Side-chain replacements in a nanobody against an SCP2 domain

The target is an SCP2 sterol-binding domain-containing protein from Gammaproteobacteria.

Target sequence: MSADEIIEQLKSKFNPEAAQGKDLTFQFMIEGYQNYSLKVKDGTCVIVEGVVNDADVTLSMDKQDFKAMLNKELNAMMALMTGKLRIDGNPLLAMQLSQLFSI

Starting nanobody, numbered sequentially rather than by an antibody scheme: QVQLVESGGGSVQAGGSLRLSCAASGSVSRLLVMGWFRQAPGKEREGVAALIVASRTAYYANSVKGRFTVSLDNAKNTVYLQMNSLKPEDTALYYCAALDRFARRSGSGRQFDYWGQGTQVTVSA

Predicted structure:
Amino acid sequence: MSADEIIEQLKSKFNPEAAQGKDLTFQFMIEGYQNYSLKVKDGTCVIVEGVVNDADVTLSMDKQDFKAMLNKELNAMMALMTGKLRIDGNPLLAMQLSQLFSI
Amino acid sequence: QVQLVESGGGSVQAGGSLRLSCAASGSVSRLLVMGWFRQAPGKEREGVAALIVASRTAYYANSVKGRFTVSLDNAKNTVYLQMNSLKPEDTALYYCAALDRFARRSGSGRQFDYWGQGTQVTVSA
């Protein structure tokens, strides 16, 4: 799955209504692949390749697990419990991802 | 701080049932997620089931889905794991664990903040 396909898949899962009133930056650190930042603000989502220094929460996983989560083959809670998904920062903010994106 | 105490482990024959309990005490209002892990001898610890405390939304490992049910008795601050149709492969030390909503965590460390001492489940053929 190419980087462009991943960005399109994430955009397709975005819920603008759940993002109303939000101002959050998520950093995805994807081992063996590209890193992405997701800026969610007032019903919009901007996805940019790379790493930002002011993310509210950082989520780390490898490429295979990231793709599995996007395809609903791996739920985020089990990924967290098995160490496939690692959170740096406030876990309450990380939990908002499931409301903002259908993953 | 939060303390977690498991109970309900034991020995059963394959096909049997057990119910594990995990009583939480202390600053329990901090808990965002409560769940169950297990570790068989010589194997890595794995997640079994968990729930989000506020919504009661439950999650299961594929290996136990349909056989195990996690639930919460909020009045007793106790999470349960009902284990039905047990198999010898379910033999393990079962741990209760909880995630603190306010604890900031490193991306490289353990992702659950509080752990019980474990309760043994043994399933004979």
């Amino acid at each position: 799955m190419s980087a462009d396909e991943i960005i399109e898949q994430l955009k397709s899962k975005f819920n603008p209504e759940a993002a109303q009133g939000k101002d959050l930056t998520f950093q995805f650190m994807i081992e063996g692949y590209q890193n992405y930042s997701l800026k969610v603000k007032d019903g919009t989502c901007v996805i940019v390749e790379g790493v930002v220094n002011d993310a509210d929460v950082t989520l780390s996983m490898d490429k295979q697990d990231f793709k599995a989560m996007l395809n609903k083959e791996l739920n985020a809670m089990m990924a967290l419990m098995t160490g496939k998904l690692r959170i740096d920062g406030n876990p309450l903010l990380a939990m908002q991802l499931s409301q903002l994106f259908s993953i | 701080q939060v303390q977690l105490v498991e109970s309900g482990g034991g020995s059963v024959q394959a096909g049997g049932s057990l119910r594990l309990s995990c009583a939480a005490s202390g600053s329990v209002s901090r808990l965002l997620v409560m769940g169950w892990f297990r570790q068989a001898p010589g194997k890595e610890r794995e997640g079994v089931a968990a729930l989000i405390v506020a919504s009661r939304t439950a999650y299961y490992a594929n290996s136990v889905k349909g056989r195990f049910t996690v639930s919460l008795d909020n009045a007793k601050n106790t999470v349960y794991l009902q284990m039905n149709s047990l198999k010898p492969e379910d033999t393990a030390l079962y741990y209760c664990a909880a995630l603190d909503r306010f604890a900031r965590r490193s991306g490289s460390g353990r992702q659950f903040d509080y752990w019980g001492q474990g309760t043994q489940v043994t399933v004979s053929a």

All structures and binding changes described here are computed predictions, not measurements.

1. For binding to the target, R104V/R105I is predicted to be neutral. In the binder's CDR3 loop, R104 originally rests against target G89 and R105 against target I87. The shorter valine finds no lasting contact, the isoleucine only grazes the surface, and binder Q111 loses its contacts with target L80, R86 and I87. Why these losses cost so little is unclear. The starting sequence remains the running best.

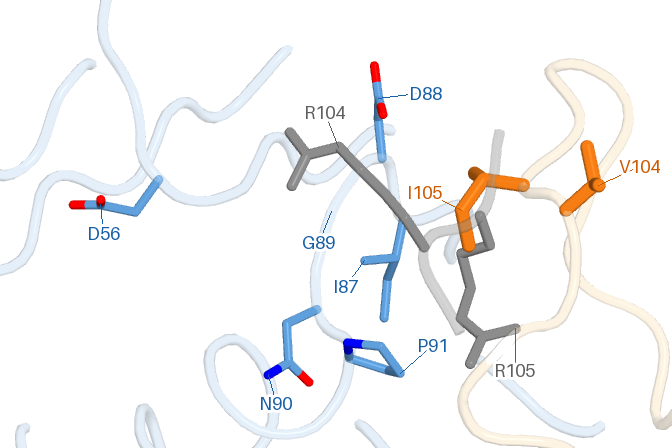
R104V/R105I near target I87, D88 and G89, with old side chains gray, new ones orange and target residues blue. These views use one predicted model apiece and draw its polar contacts as dashes; only those that persist from model to model count as bonds in the text.

2. On this prediction, L32V/R105H would make binding stronger. In CDR1, valine keeps leucine's contacts with target P91 and L92. Binder H105 lies against target R86 and hydrogen-bonds to D88 through both backbone and side chain. Binder A103 also gains a backbone hydrogen bond with target G89 and contact with P91. Closer pairing of CDR3 with the target strand plausibly helps, although neither replacement is tested alone. Both are carried forward.

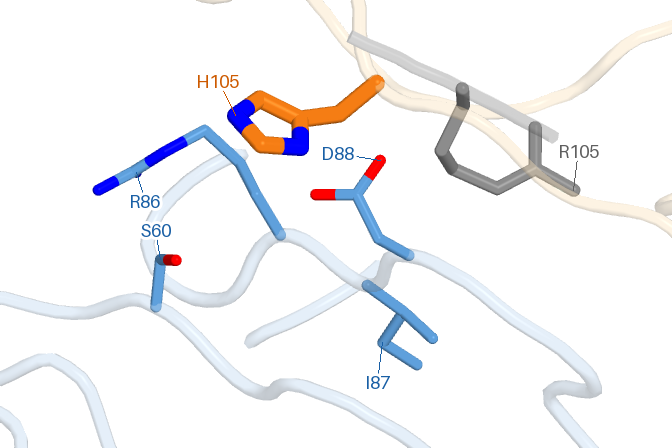
R105H beside target R86, I87 and D88, with the old binder laid onto the new pose.

3. The sequence containing I52L/F112D is predicted to bind far more loosely. In the running best, I52 in CDR2 touches target M95, and F112 in CDR3 covers target L80 and M81. The variant cannot be placed reliably, so its contacts are unknown. A carboxylate would suit that nonpolar helical patch poorly, but the altered branching at 52 may also matter. Neither replacement is kept.

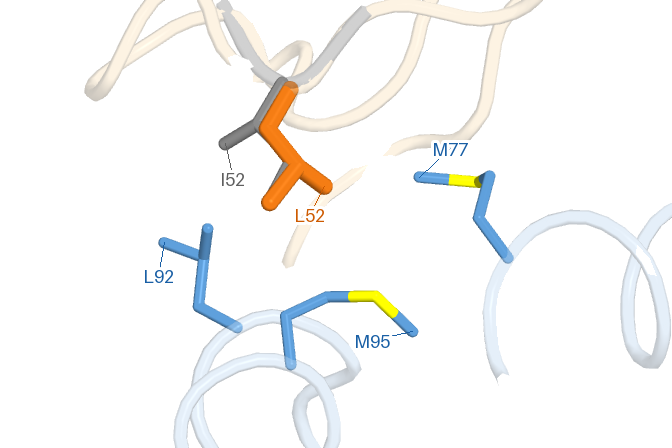
I52L near target M77, L92 and M95, with the variant laid onto the earlier pose.

4. L99V/R110L is flagged by the prediction as probably looser than the running best. Shortening CDR3 residue 99 removes its contact with target P91. Binder R110 hydrogen-bonds to the backbone of target M81, whereas L110 touches target L80 and pairs with its backbone. The binder shifts and loses the bond from its A103 to target G89, which the new contacts apparently do not repay. The pair is dropped.

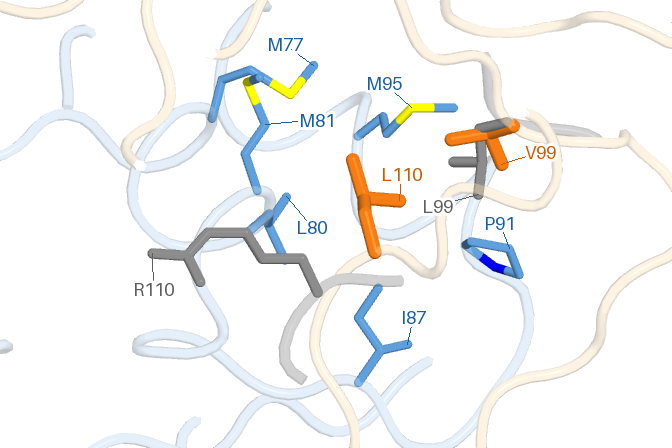
L99V/R110L near target L80, M81 and P91, with the old binder laid onto the new pose.

5. Versus the running best, the A103S/F112P variant is expected to be much the weaker binder. No dependable binding arrangement emerges. Serine adds polarity where binder A103 meets target P91, while proline removes the aromatic ring from target L80 and M81 and constrains the CDR3 backbone. Either could be responsible, and both are discarded.

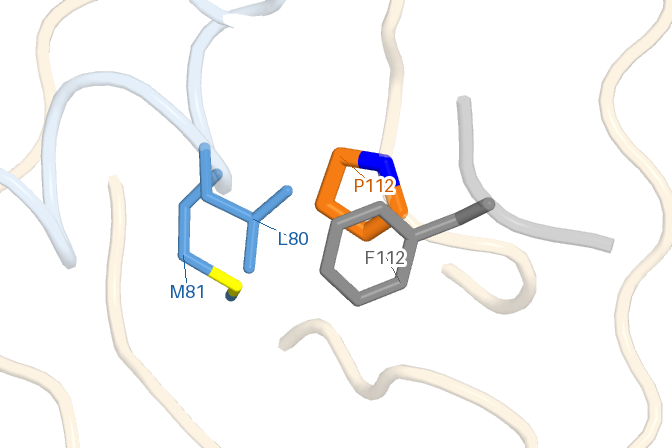
F112P beside target L80 and M81.

6. In comparison to the running best, the binder carrying L99I/R104F shows essentially no change in predicted affinity. Isoleucine preserves the contact with target P91, and residue 104 only skims target D88 as either arginine or phenylalanine. Binder H105 takes over from A103 at target G89 and P91, suggesting a roughly even exchange. The running best stands.

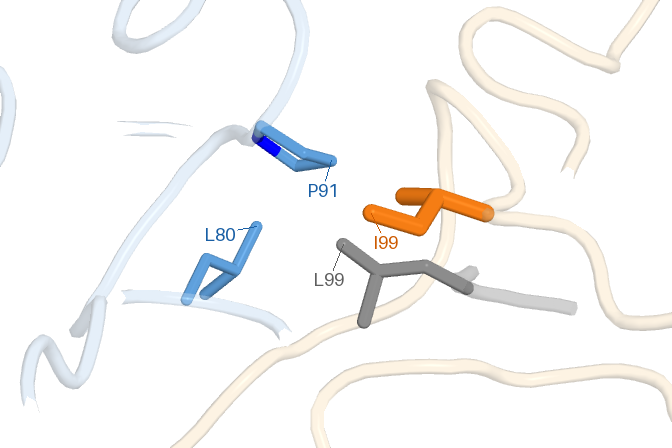
L99I beside target L80 and P91.

7. For binding to the target, R101S/S108N/F112W is computed to be beneficial. Binder residue 101 stays at the fringe of target G89 to P91, and 108 has no lasting contact in either form. Tryptophan rests on target L80, where phenylalanine reaches both L80 and M81. The larger ring may fit L80 better, but the contacts do not explain the gain or assign it to one replacement. All three enter the running best.

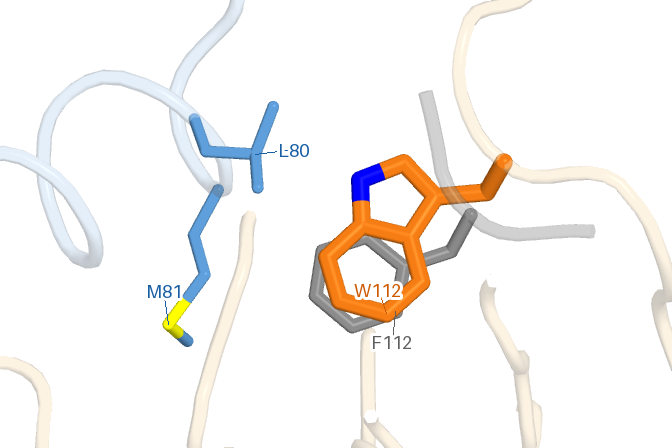
F112W beside target L80 and M81.

8. On this prediction, S101G/F102L would make binding weaker. Both original residues only brush the target. Glycine gains a backbone hydrogen bond to target N90, and leucine stays peripheral, but binder V32 leaves target P91, binder L99 leaves target L80, and the bond to target G89 passes from binder A103 to H105. A more flexible CDR3 may be the cause. The design is set aside.

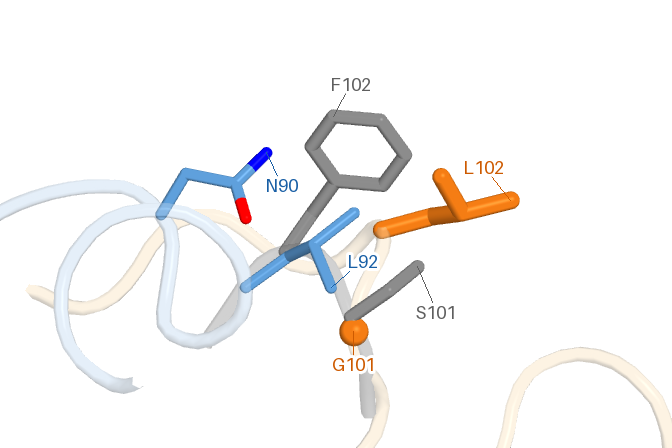
S101G/F102L near target N90 and L92, with the old binder laid onto the new pose.

9. The sequence containing A103L/H105E is modelled as binding far more loosely. Leucine loses alanine's hold on target G89 and P91, perhaps because it is too bulky for the site. Glutamate gives up histidine's packing against target R86 and its backbone bond to D88, and brings a negative charge toward that aspartate. Binder Q111 also releases target I87. Neither replacement is retained.

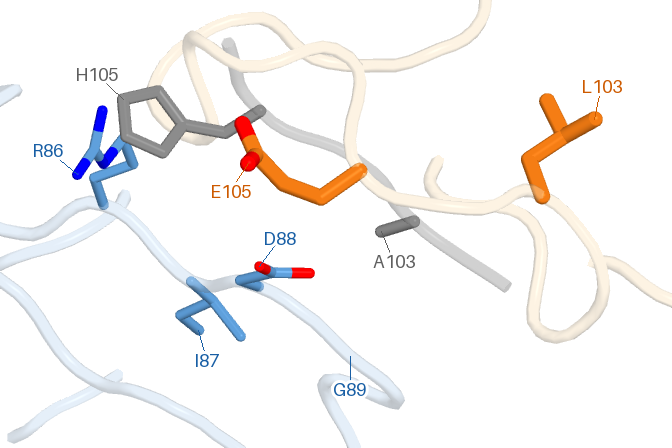
A103L/H105E near target R86 to G89, with the old binder laid onto the new pose.

10. D100E/H105S is predicted to be practically indistinguishable from the running best. Either acid at binder position 100 makes only glancing contact with target P91. Serine lacks histidine's packing against target R86 but offers a hydrogen bond to D88, which suggests that a small polar group can suffice here. The running best is unchanged.

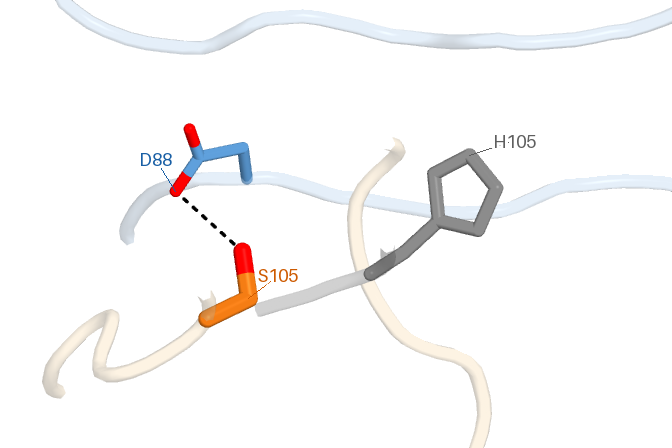
H105S beside target D88, with the old binder laid onto the new pose.

11. Versus the running best, the G107R/W112F variant is predicted to be the weaker binder. Binder residue 107 makes no persistent contact before or after. Phenylalanine keeps target L80 and regains M81, yet binder L99 loses its contact with L80. This fits a preference for tryptophan at 112, although replacing a loop glycine could carry its own cost. The binder keeps G107 and W112.

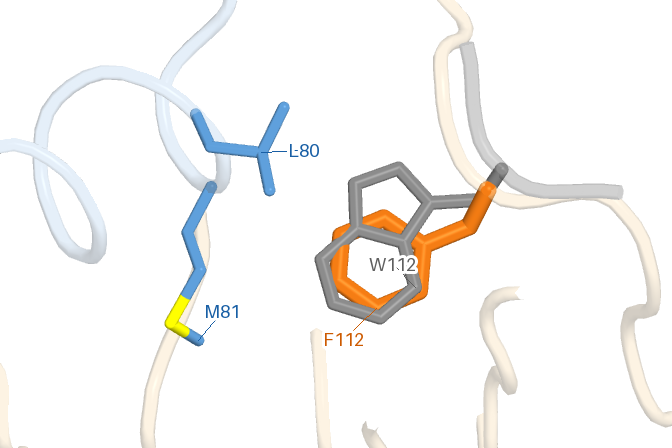
W112F beside target L80 and M81.

12. In comparison to the running best, the binder carrying Y59I/L99V shows a large loss of computed affinity. In CDR2, Y59 lies against target M77, and isoleucine reaches N75 and M78 as well. However, binder V99 keeps only target P91, losing L80, and binder V32 comes away from target P91 and L92. The added contacts apparently cannot offset this thinner nonpolar packing. The pair is rejected.

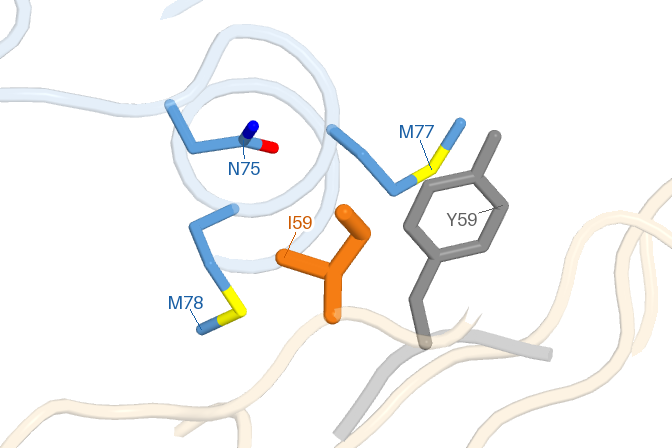
Y59I beside target N75, M77 and M78.

13. For binding to the target, H105E/Q111V is predicted to be detrimental. Binder Q111 lies across target L80, R86 and I87 and hydrogen-bonds to the I87 backbone; valine, shorter and without an amide, keeps none of this. Binder E105 sits against target D88, with like charges close together and the backbone bond gone. Both changes could contribute, and neither is kept.

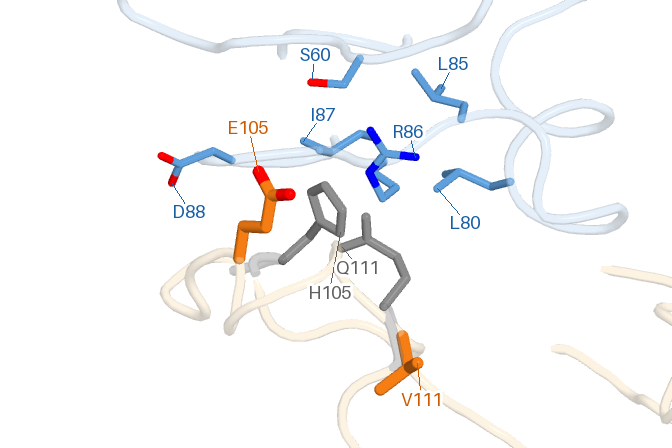
H105E/Q111V near target L80, R86, I87 and D88.

14. On this prediction, V33I/S101I would make binding stronger. CDR1 residue 33 still meets target M77, and binder residue 101 still only brushes target G89 to P91, so their contacts offer no clear explanation. The larger nonpolar side chains may fill space or steady the loops. In this design binder H105 also pairs with the backbone of target I87 and bonds to D88 through both backbone and side chain. Both replacements are carried forward.

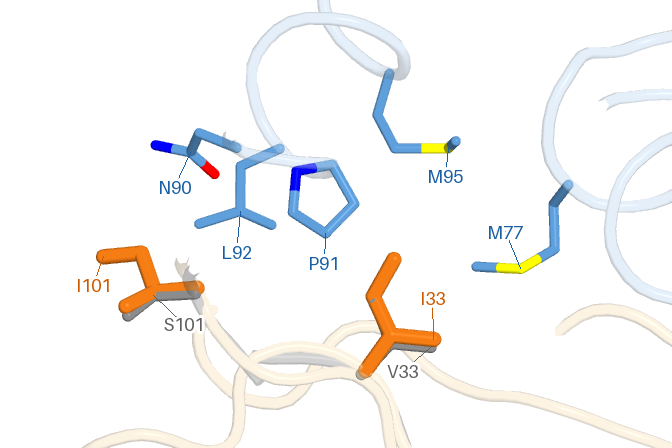
V33I/S101I near target M77, N90, P91 and L92.

15. The sequence containing V32L/H105Y is expected to bind more loosely. Leucine touches target P91 and L92 just as valine does. Tyrosine preserves the packing against target R86 and the backbone bonds to I87 and D88, but lacks histidine's side-chain bond to D88. That loss, or the extra bulk at either position, may account for the decline. The running best is retained.

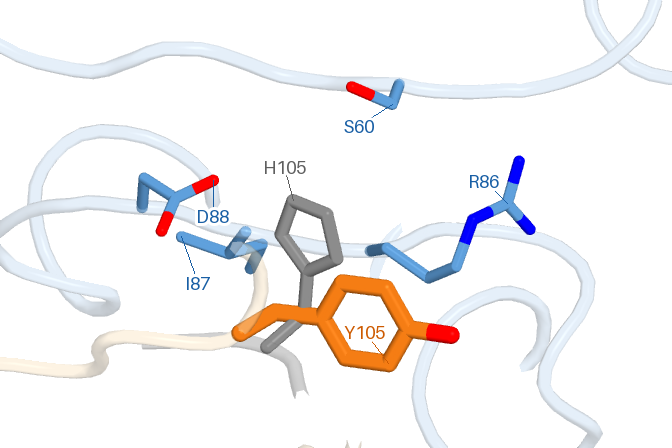
H105Y beside target S60, R86, I87 and D88.

16. V32L/I101R/H105R is flagged by the prediction as much looser than the running best. Binder L32 holds target P91 and L92, but R101 has no stable partner. Although arginine could in principle pair with target D88, binder R105 merely skims the strand and loses histidine's hydrogen bonds, while binder A103 leaves target G89 and P91. Fit seems to matter more here than opposite charge. The design is dropped.

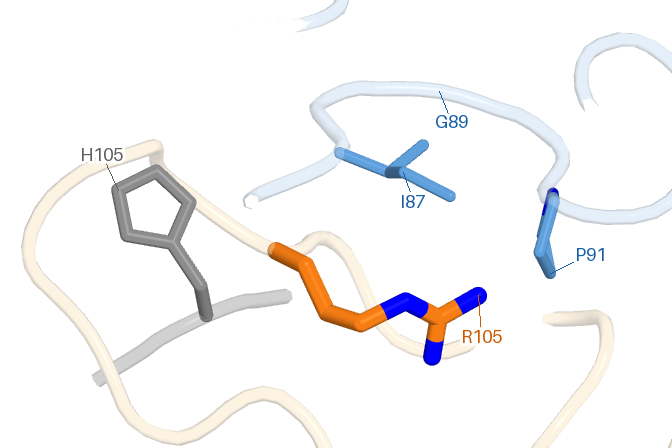
H105R near target I87, G89 and P91, with the old binder laid onto the new pose.

17. Versus the running best, the V32N/L99M variant is modelled as by far the weaker binder. Polar asparagine gives up valine's packing against target P91 and L92, whereas methionine keeps P91 and adds L80. The binder shifts, parting its A103 from target G89 and P91 and its H105 from target R86. An amide probably suits the nonpolar patch poorly, though its effect is not isolated. Neither replacement is kept.

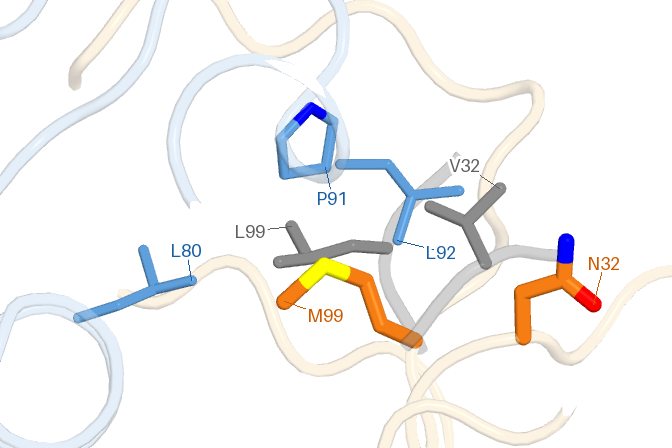
V32N/L99M near target L80, P91 and L92.

18. In comparison to the running best, the binder carrying V32P/I101L/A103V shows a large loss of predicted affinity. Proline retains target L92 but not P91, and binder L101 remains peripheral. Valine at 103 loses alanine's contacts with target G89 and P91, as leucine does in design 9, again suggesting limited room. All three replacements are discarded.

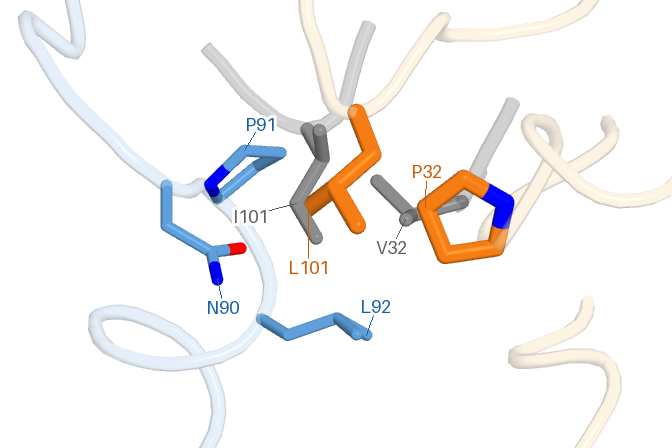
V32P/I101L near target N90, P91 and L92.

The best overall is design 14, which carries L32V/V33I/R101I/R105H/S108N/F112W and is predicted to bind far better than the starting nanobody.

Final sequence: QVQLVESGGGSVQAGGSLRLSCAASGSVSRLVIMGWFRQAPGKEREGVAALIVASRTAYYANSVKGRFTVSLDNAKNTVYLQMNSLKPEDTALYYCAALDIFARHSGNGRQWDYWGQGTQVTVSA

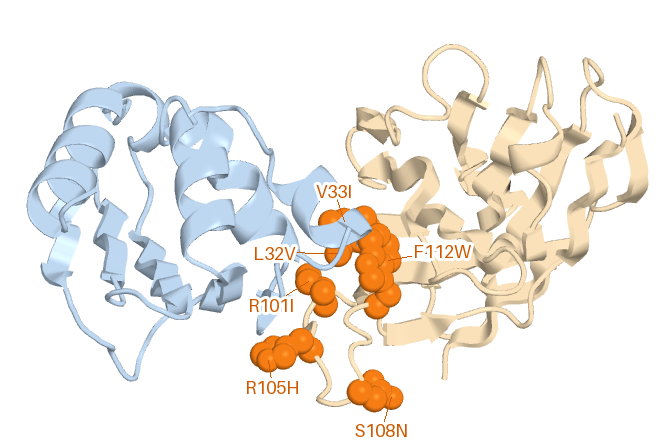
The final complex, with the target pale blue, the binder pale orange and side chains that differ from the start as orange spheres.

The predictions favor a binder that covers the target's helices with nonpolar side chains. Binder I33, A50 and Y59 meet target M77, binder F37 and A50 meet target M81, and binder I52 meets target M95. Around target P91 and L92, the favored binder residues are valine at 32 and leucine or isoleucine at 99. An aromatic residue, probably best tryptophan, is favored at 112.

They also favor hydrogen bonding between CDR3 and target R86 to G89. This draws on a small alanine at binder position 103, histidine at 105 (serine appears tolerated), and glutamine at 111 to reach the target I87 backbone. Designs fare worse with bulk at 103, glutamate, arginine or tyrosine in place of H105, valine at 99 or 111, asparagine or proline at 32, or aspartate or proline at 112. Because every design combines replacements, each of these single-position preferences remains an inference.